An arginine, set among largely hydrophobic strands, is the most distinctive residue of this site on a bacterial homocysteine S-methyltransferase. The binder is a 65-residue miniprotein. All structures and effects on binding here are computational judgments of a modelled interface, and none has been measured.

Target sequence: MSREEARDYHSTQIRTFAGTHADLVTAMTLTNVPEATGIADAAREANVPVVLSFTVETDGRLPSGDALGDAIEAVDRDTNGYPAYYMVNCAHPTHIAPALDPEAEWAERLRGIRANASKLSQAELDEAEVLDRGDPAEFADDHRRLRARFPQLTVLGGCCGTDHRHIDAISRTLSG

Starting binder: MKKFYAVEKTVGDERFIVIFPEDGVSANKKSGDLFILDNADEEEVDGDSVDEINEAIDRAIERYR

A model of the two together, with the target as the first chain:
């Protein structure tokens, strides 16, 4: 999907959201730069703030193969910084951590994560007979470690496999 | 391939998120410098309807009051 195709594809839905009393729209589980950039174009045309959330594979790269930081920089360059900020979702914290660089200029653009409970790859999860939810206490400790390195990560939640136990653990661990 | 969207509304120091296509609503209060998003309750919302989206946001706000 090209940038222009992505813009056209997403425009109707984004215009609908722009007509509501919501303050902003987040597009989640993005896998490639052209689609992310096209969504940002559609949001700009609709005059609605947008947050873009990428997913990363177990190696910390987007499914397209791009490094996360390169993807953020490319979208910001090509949209003149239109997205309000970026997130990562649908990946385990230990897969997110290697994608991040606290010294990089783009790091301040990444403001949140919605992580998966399981360390399994997407392929392994698809084959699993029972959903791996991991250990909520370990999950929360992973978030504490990320926050220590990236204090700008201020929007935190869970994605696939998480439940109230994971969220309660994060809240207790990080809020003190 | 369908992507998930979320829309957000902030009221005071509370942030309300409605997650689409048909997943539910979550909210969290800012605590210091953090927003910790609860898992959403599932509810069915027509993503093509401004009125239904607004009602879902309003239900989220009302649920946390």
């Amino acid at each position: 999907m090209s940038r222009e195709e992505a813009r056209d594809y997403h425009s109707t839905q984004i215009r609908t959201f722009a007509g509501t009393h919501a303050d902003l729209v987040t597009a989640m589980t993005l896998t490639n730069v052209p689609e992310a950039t096209g969504i940002a174009d559609a949001a700009r045309e609709a005059n609605v703030p947008v947050v873009l959330s990428f997913t990363v594979e177990t190696d910390g790269r987007l499914p397209s193969g791009d490094a996360l930081g390169d993807a953020i920089e490319a979208v910001d360059r090509d949209t003149n910084g239109y997205p309000a900020y970026y997130m990562v979702n649908c990946a385990h914290p230990t897969h997110i951590a290697p994608a991040l660089d606290p010294e990089a200029e783009w790091a301040e653009r990444l403001r949140g994560i919605r992580a998966n409970a399981s360390k399994l790859s997407q392929a392994e999860l698809d084959e699993a007979e029972v959903l791996d939810r991991g250990d909520p206490a370990e999950f929360a400790d992973d978030h504490r470690r990320l926050r220590a390195r990236f204090p700008q990560l201020t929007v935190l939640g869970g994605c696939c496999g998480t439940d109230h136990r994971h969220i309660d653990a994060i809240s207790r661990t990080l809020s003190g | 391939m369908k992507k998930f969207y979320a829309v957000e509304k902030t009221v005071g120091d509370e942030r309300f998120i409605v997650i689409f296509p048909e997943d539910g609503v979550s909210a969290n209060k800012k605590s210091g410098d953090l927003f910790i998003l609860d898992n959403a309750d599932e509810e069915e919302v027509d993503g093509d309807s401004v009125d239904e989206i607004n009602e879902a946001i309003d239900r989220a706000i009302e649920r946390y009051r």

The binder's first strand pairs with target residues D23 to M28, its fourth strand pairs with T154 and L156, and its helix lies against T16 to A22. Each step makes substitutions in the running best, initially the starting binder, and is compared with it.

Q: Binder T10, in the first strand, hydrogen-bonds through its backbone to target D23. What does T10D do?

A: Predicted binding is essentially unchanged, and the running best stays. The backbone bond survives, plausibly because it needs no particular side chain, although the aspartate brings a like charge near D23.

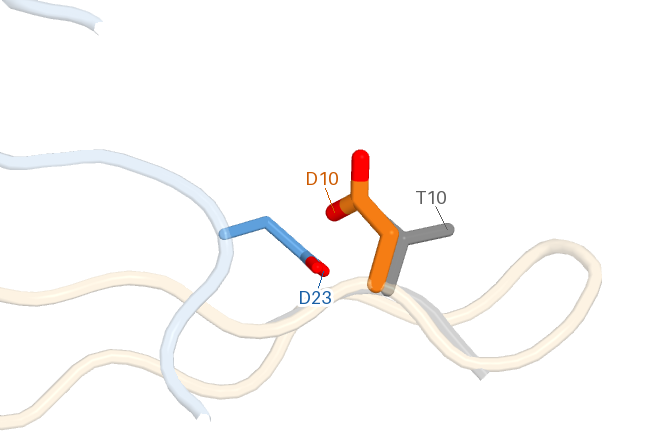
T10D beside target D23, with the old side chain gray, the new one orange and target residues blue. Throughout, dashed lines are the polar contacts of just the one model drawn; some don't hold up in repeat predictions, and the text doesn't count them.

Q: Binder V7, on the same strand, packs against target F17 and A22. How does V7T fare?

A: It is a poorer predicted binder. Threonine keeps A22 and hydrogen-bonds to the target's L24 backbone, but loses F17. A hydroxyl probably suits this nonpolar spot less well than valine's methyl group.

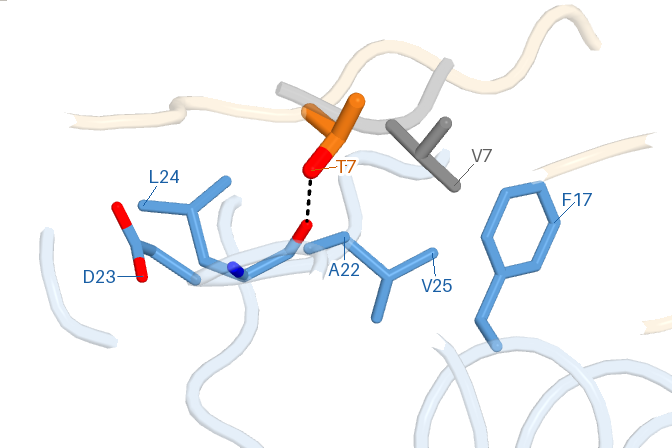
V7T with target F17, A22, D23, L24 and V25.

Q: Binder S49, in the loop before the helix, only grazes target T16. What follows from S49P?

A: The modelled interface deteriorates. Proline makes no lasting contact, while binder G47 loses its backbone bond to target Q13 and binder V50 leaves T16. The rigid ring may reshape the approach to the helix.

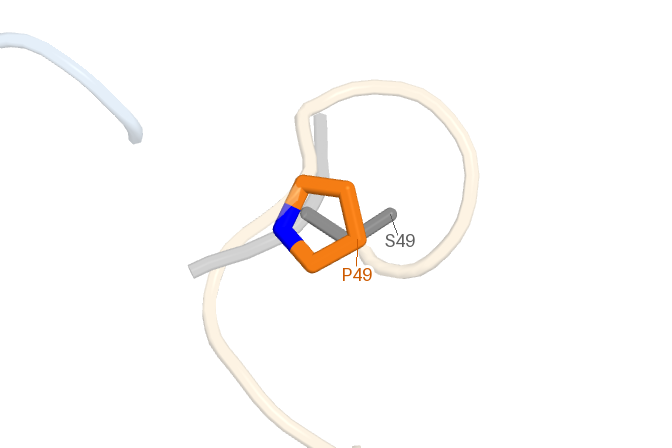
S49P, with no target residue near enough to be drawn.

Q: Binder F4 pairs backbones with target M28 and packs against it, while binder P21, in the second strand, has no stable contact. What does F4Y+P21D do?

A: Predicted affinity rises, and this becomes the running best. Y4 keeps the M28 contacts and adds a hydrogen bond to target R114, the site's arginine, while D21 forms a salt bridge with it. Both plausibly help satisfy its positive charge, though their shares cannot be separated.

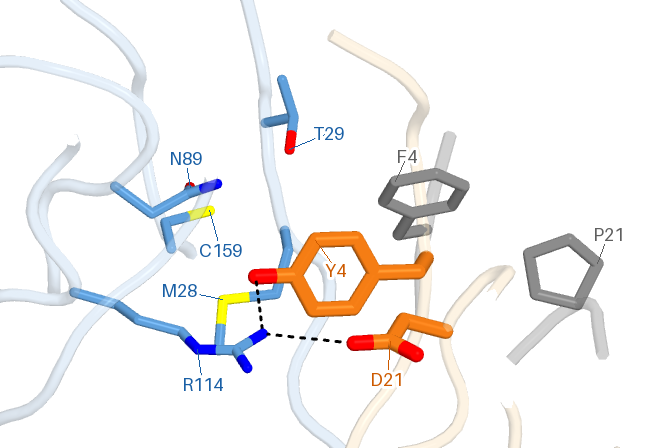
F4Y+P21D with target M28, T29, N89, R114 and C159.

Q: Binder F20, in the second strand, rests on target F17. Binder D38, in a loop, touches target I167 and bonds through its backbone to R114. What about F20W+D38E?

A: Predicted binding is sharply reduced. W20 still meets F17 and E38 still meets I167, but the backbone bond to R114 goes, as does binder I36's contact with target I170. Either larger side chain could be displacing the fourth strand.

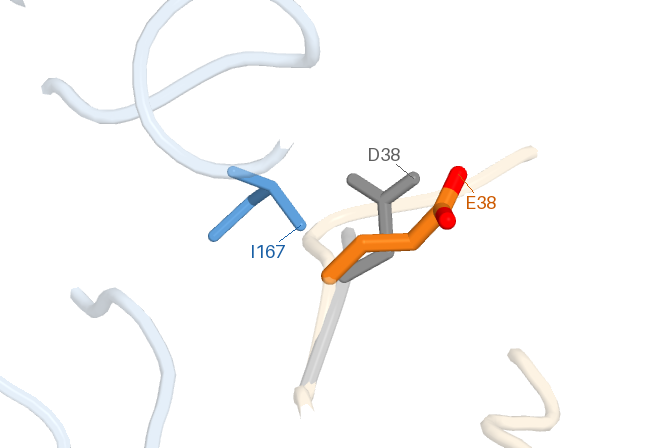
D38E beside target I167.

Q: Binder L37, in the fourth strand, packs on target R114, V155 and L156 and pairs backbones with L156 and G158. Binder N54, in the helix, packs on target T20 and H21 and hydrogen-bonds to H21. How does L37I+N54D compare?

A: The calculation disfavors it. I37 loses V155 and the G158 bond, while D54 keeps its hydrogen bonds but no longer packs on H21. Isoleucine's early branch may fit poorly, but the new charge could also contribute.

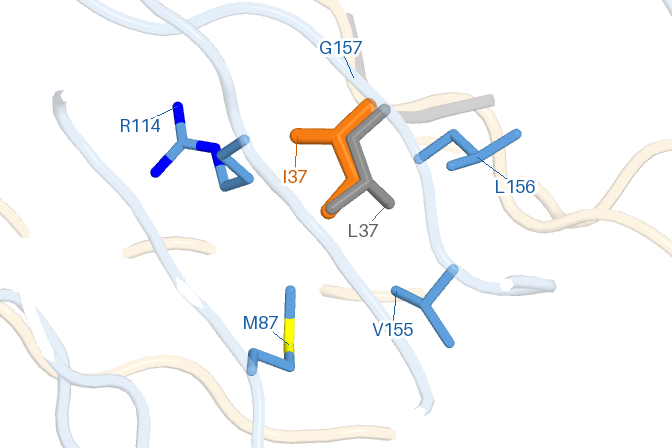
L37I with target M87, R114, V155, L156 and G157.

Q: Binder I19, in the second strand, lies against target R114. What happens with I19R?

A: Predicted affinity falls. R19 puts a positive charge beside R114, and both binder Y4 and D21 lose their bonds to that residue. Repulsion is the likely cause.

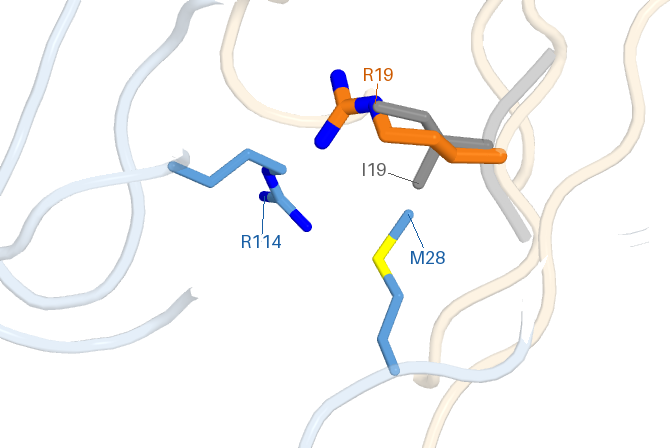
I19R with target M28 and R114.

Q: Binder L34, in a loop, packs on target R147, T154 and L174, and L37 holds the contacts just described. What does L34I+L37N do?

A: The result is a poorer predicted binder. I34 shifts to target L156, I170 and S171, while N37 loses its packing and backbone pairing and merely brushes I167. A polar amide probably suits leucine's niche badly, though either substitution may drive the shift.

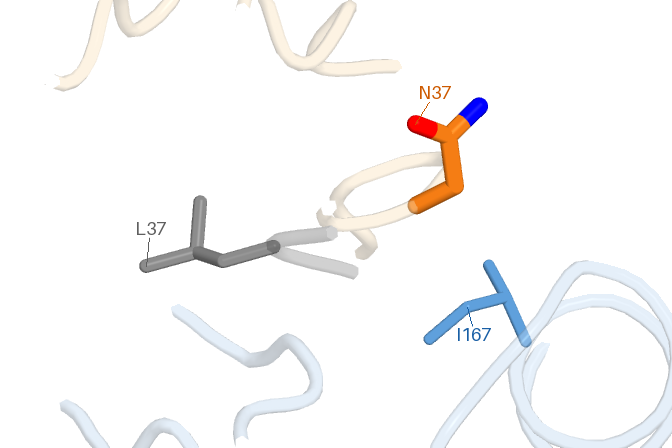
L37N near target I167, with the old binder laid onto the new pose.

Q: Loop residue G47 of the binder has no lasting target contact in the running best. How does G47L fare?

A: The modelled interface improves, and G47L is carried forward with F4Y+P21D. L47 makes the backbone bond to target Q13 that glycine made in the starting binder. Its side chain shows no packing on the target, so the gain may come from a less flexible loop.

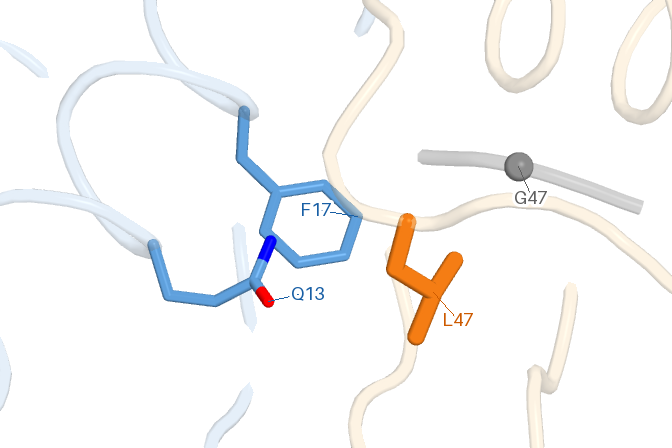
G47L with target Q13 and F17, with the old binder laid onto the new pose.

Q: Binder K9, in the first strand, packs on target H21 and hydrogen-bonds to its backbone. What follows from K9P?

A: Predicted affinity falls steeply. P9 only skims target H21, A22 and D23, and binder I57 also loses H21. Proline lacks both lysine's reach and a backbone NH, so it probably distorts the strand as well as removing contacts.

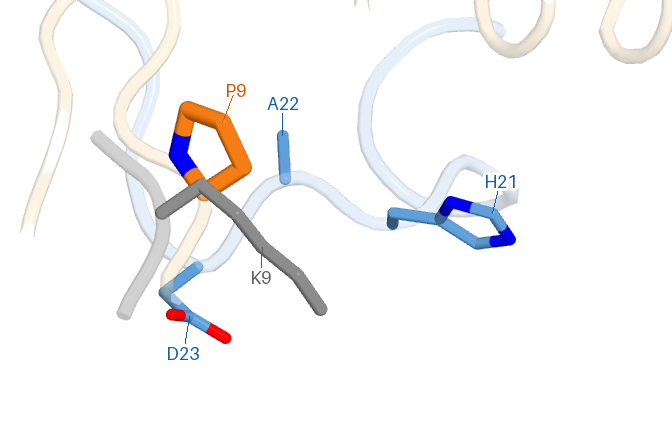
K9P with target H21, A22 and D23.

Q: Binder D38 still contacts target R114 and I167, and binder V50, in the helix, packs on target T16, G19 and T20. What does D38E+V50L do?

A: Predicted binding is reduced. This time E38 keeps the backbone bond to R114 but loses I167, and L50 loses T16. Both spots may prefer shorter side chains, though neither substitution is tested alone.

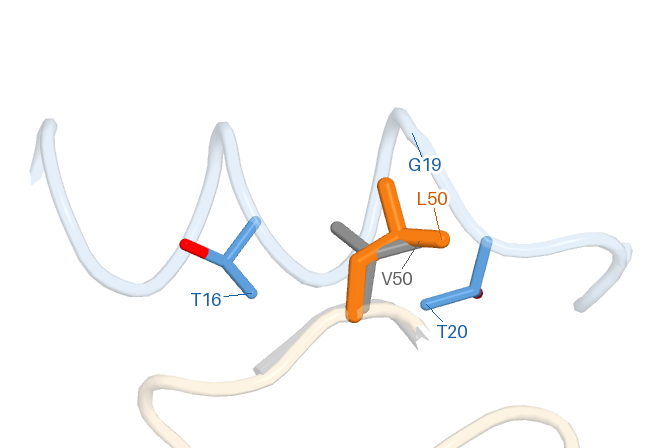
V50L with target T16, G19 and T20.

Q: Next to D38, with its R114 and I167 contacts, binder N39 hydrogen-bonds to the side chain and backbone of target T162. What about D38F+N39S?

A: The pair is disfavored by the calculation. F38 touches I167 but drops the R114 bond, and S39 makes no lasting contact. Serine may be too short to reach T162, or the bulky ring may move the loop.

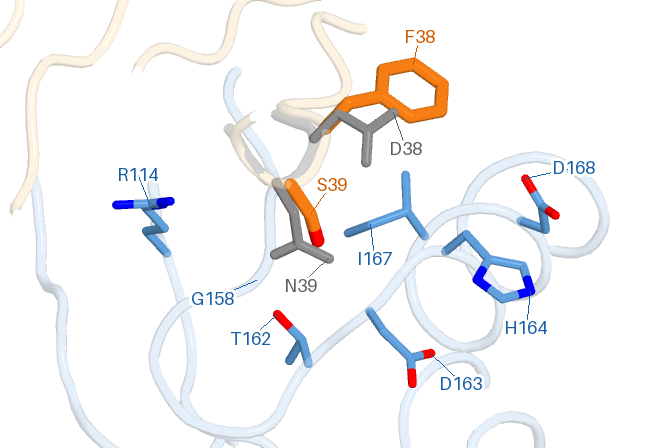
D38F+N39S with target R114, G158, T162, D163, H164, I167 and D168.

Q: Binder D21 forms a salt bridge with target R114, while binder S31, in a loop, has no stable contact. How does D21P+S31T compare?

A: It is a much poorer predicted binder. P21 makes no lasting contact, and T31 just grazes target S171 and S175. Losing the salt bridge is the likeliest explanation, although an effect of S31T cannot be excluded.

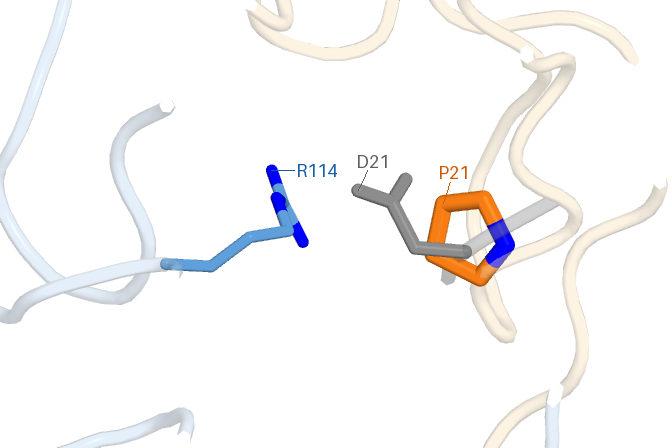
D21P beside target R114.

Q: Binder L37 packs on target R114, V155 and L156 and pairs backbones with L156. What does L37V do by itself?

A: The modelled interface deteriorates greatly. Valine keeps R114 and L156 but loses V155, and binder D21 loses its salt bridge. Isoleucine and asparagine also missed V155, suggesting that leucine's shape matters beyond its hydrophobicity.

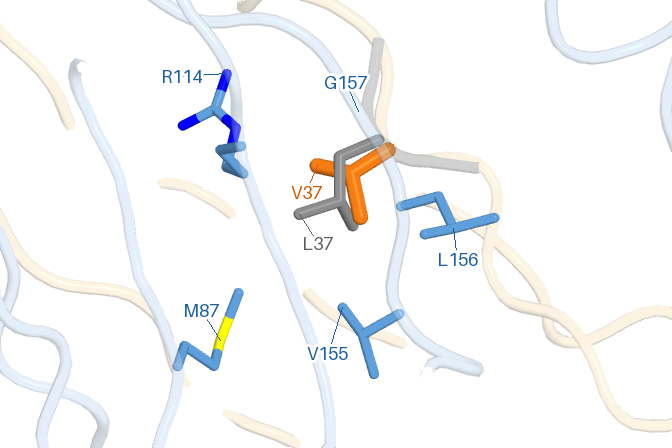
L37V with target M87, R114, V155, L156 and G157.

Q: Binder M1, at the start of the chain, packs on target T29, T55 and C90. What happens with M1Q?

A: Predicted binding is about the same, so the running best stays. Glutamine rests on target Q122 instead, which suggests an adaptable chain end.

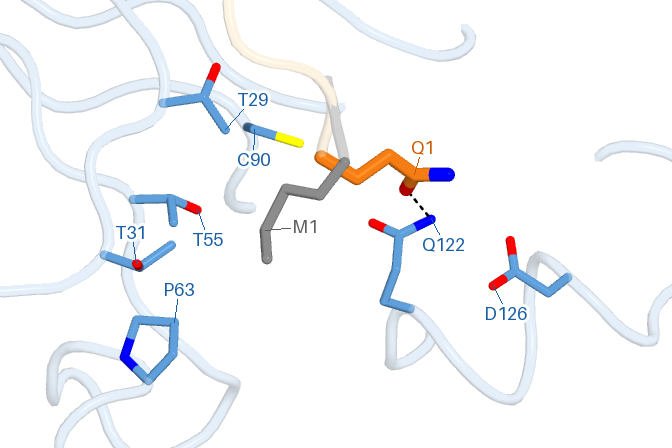
M1Q with target T29, T31, T55, P63, C90, Q122 and D126.

The best design overall carries F4Y+P21D+G47L. It is a far better predicted binder than the start, and its interface is modelled with confidence.

Final binder: MKKYYAVEKTVGDERFIVIFDEDGVSANKKSGDLFILDNADEEEVDLDSVDEINEAIDRAIERYR

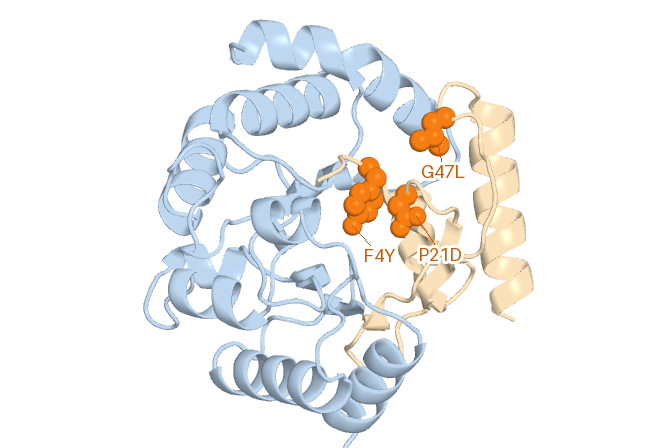
The final complex, with the target pale blue, the binder pale orange and the side chains that differ from the start as orange spheres.

The predictions favor a binder that pairs strands with target D23 to M28 and with T154 and L156, and that surrounds target R114 with complementary groups: tyrosine at binder position 4, aspartate at 21, and nonpolar packing from I19 and L37. They favor leucine at 37 to reach target V155, a nonpolar side chain at 7 against F17, lysine at 9 against H21, and leucine over glycine at 47. Binder D38 and N39 appear worth keeping, on evidence from paired substitutions only, while positions 1 and 10 tolerate the changes tried. The calculations disfavor positive charge beside R114, proline at 9 or 49, and shorter or differently branched replacements for L37.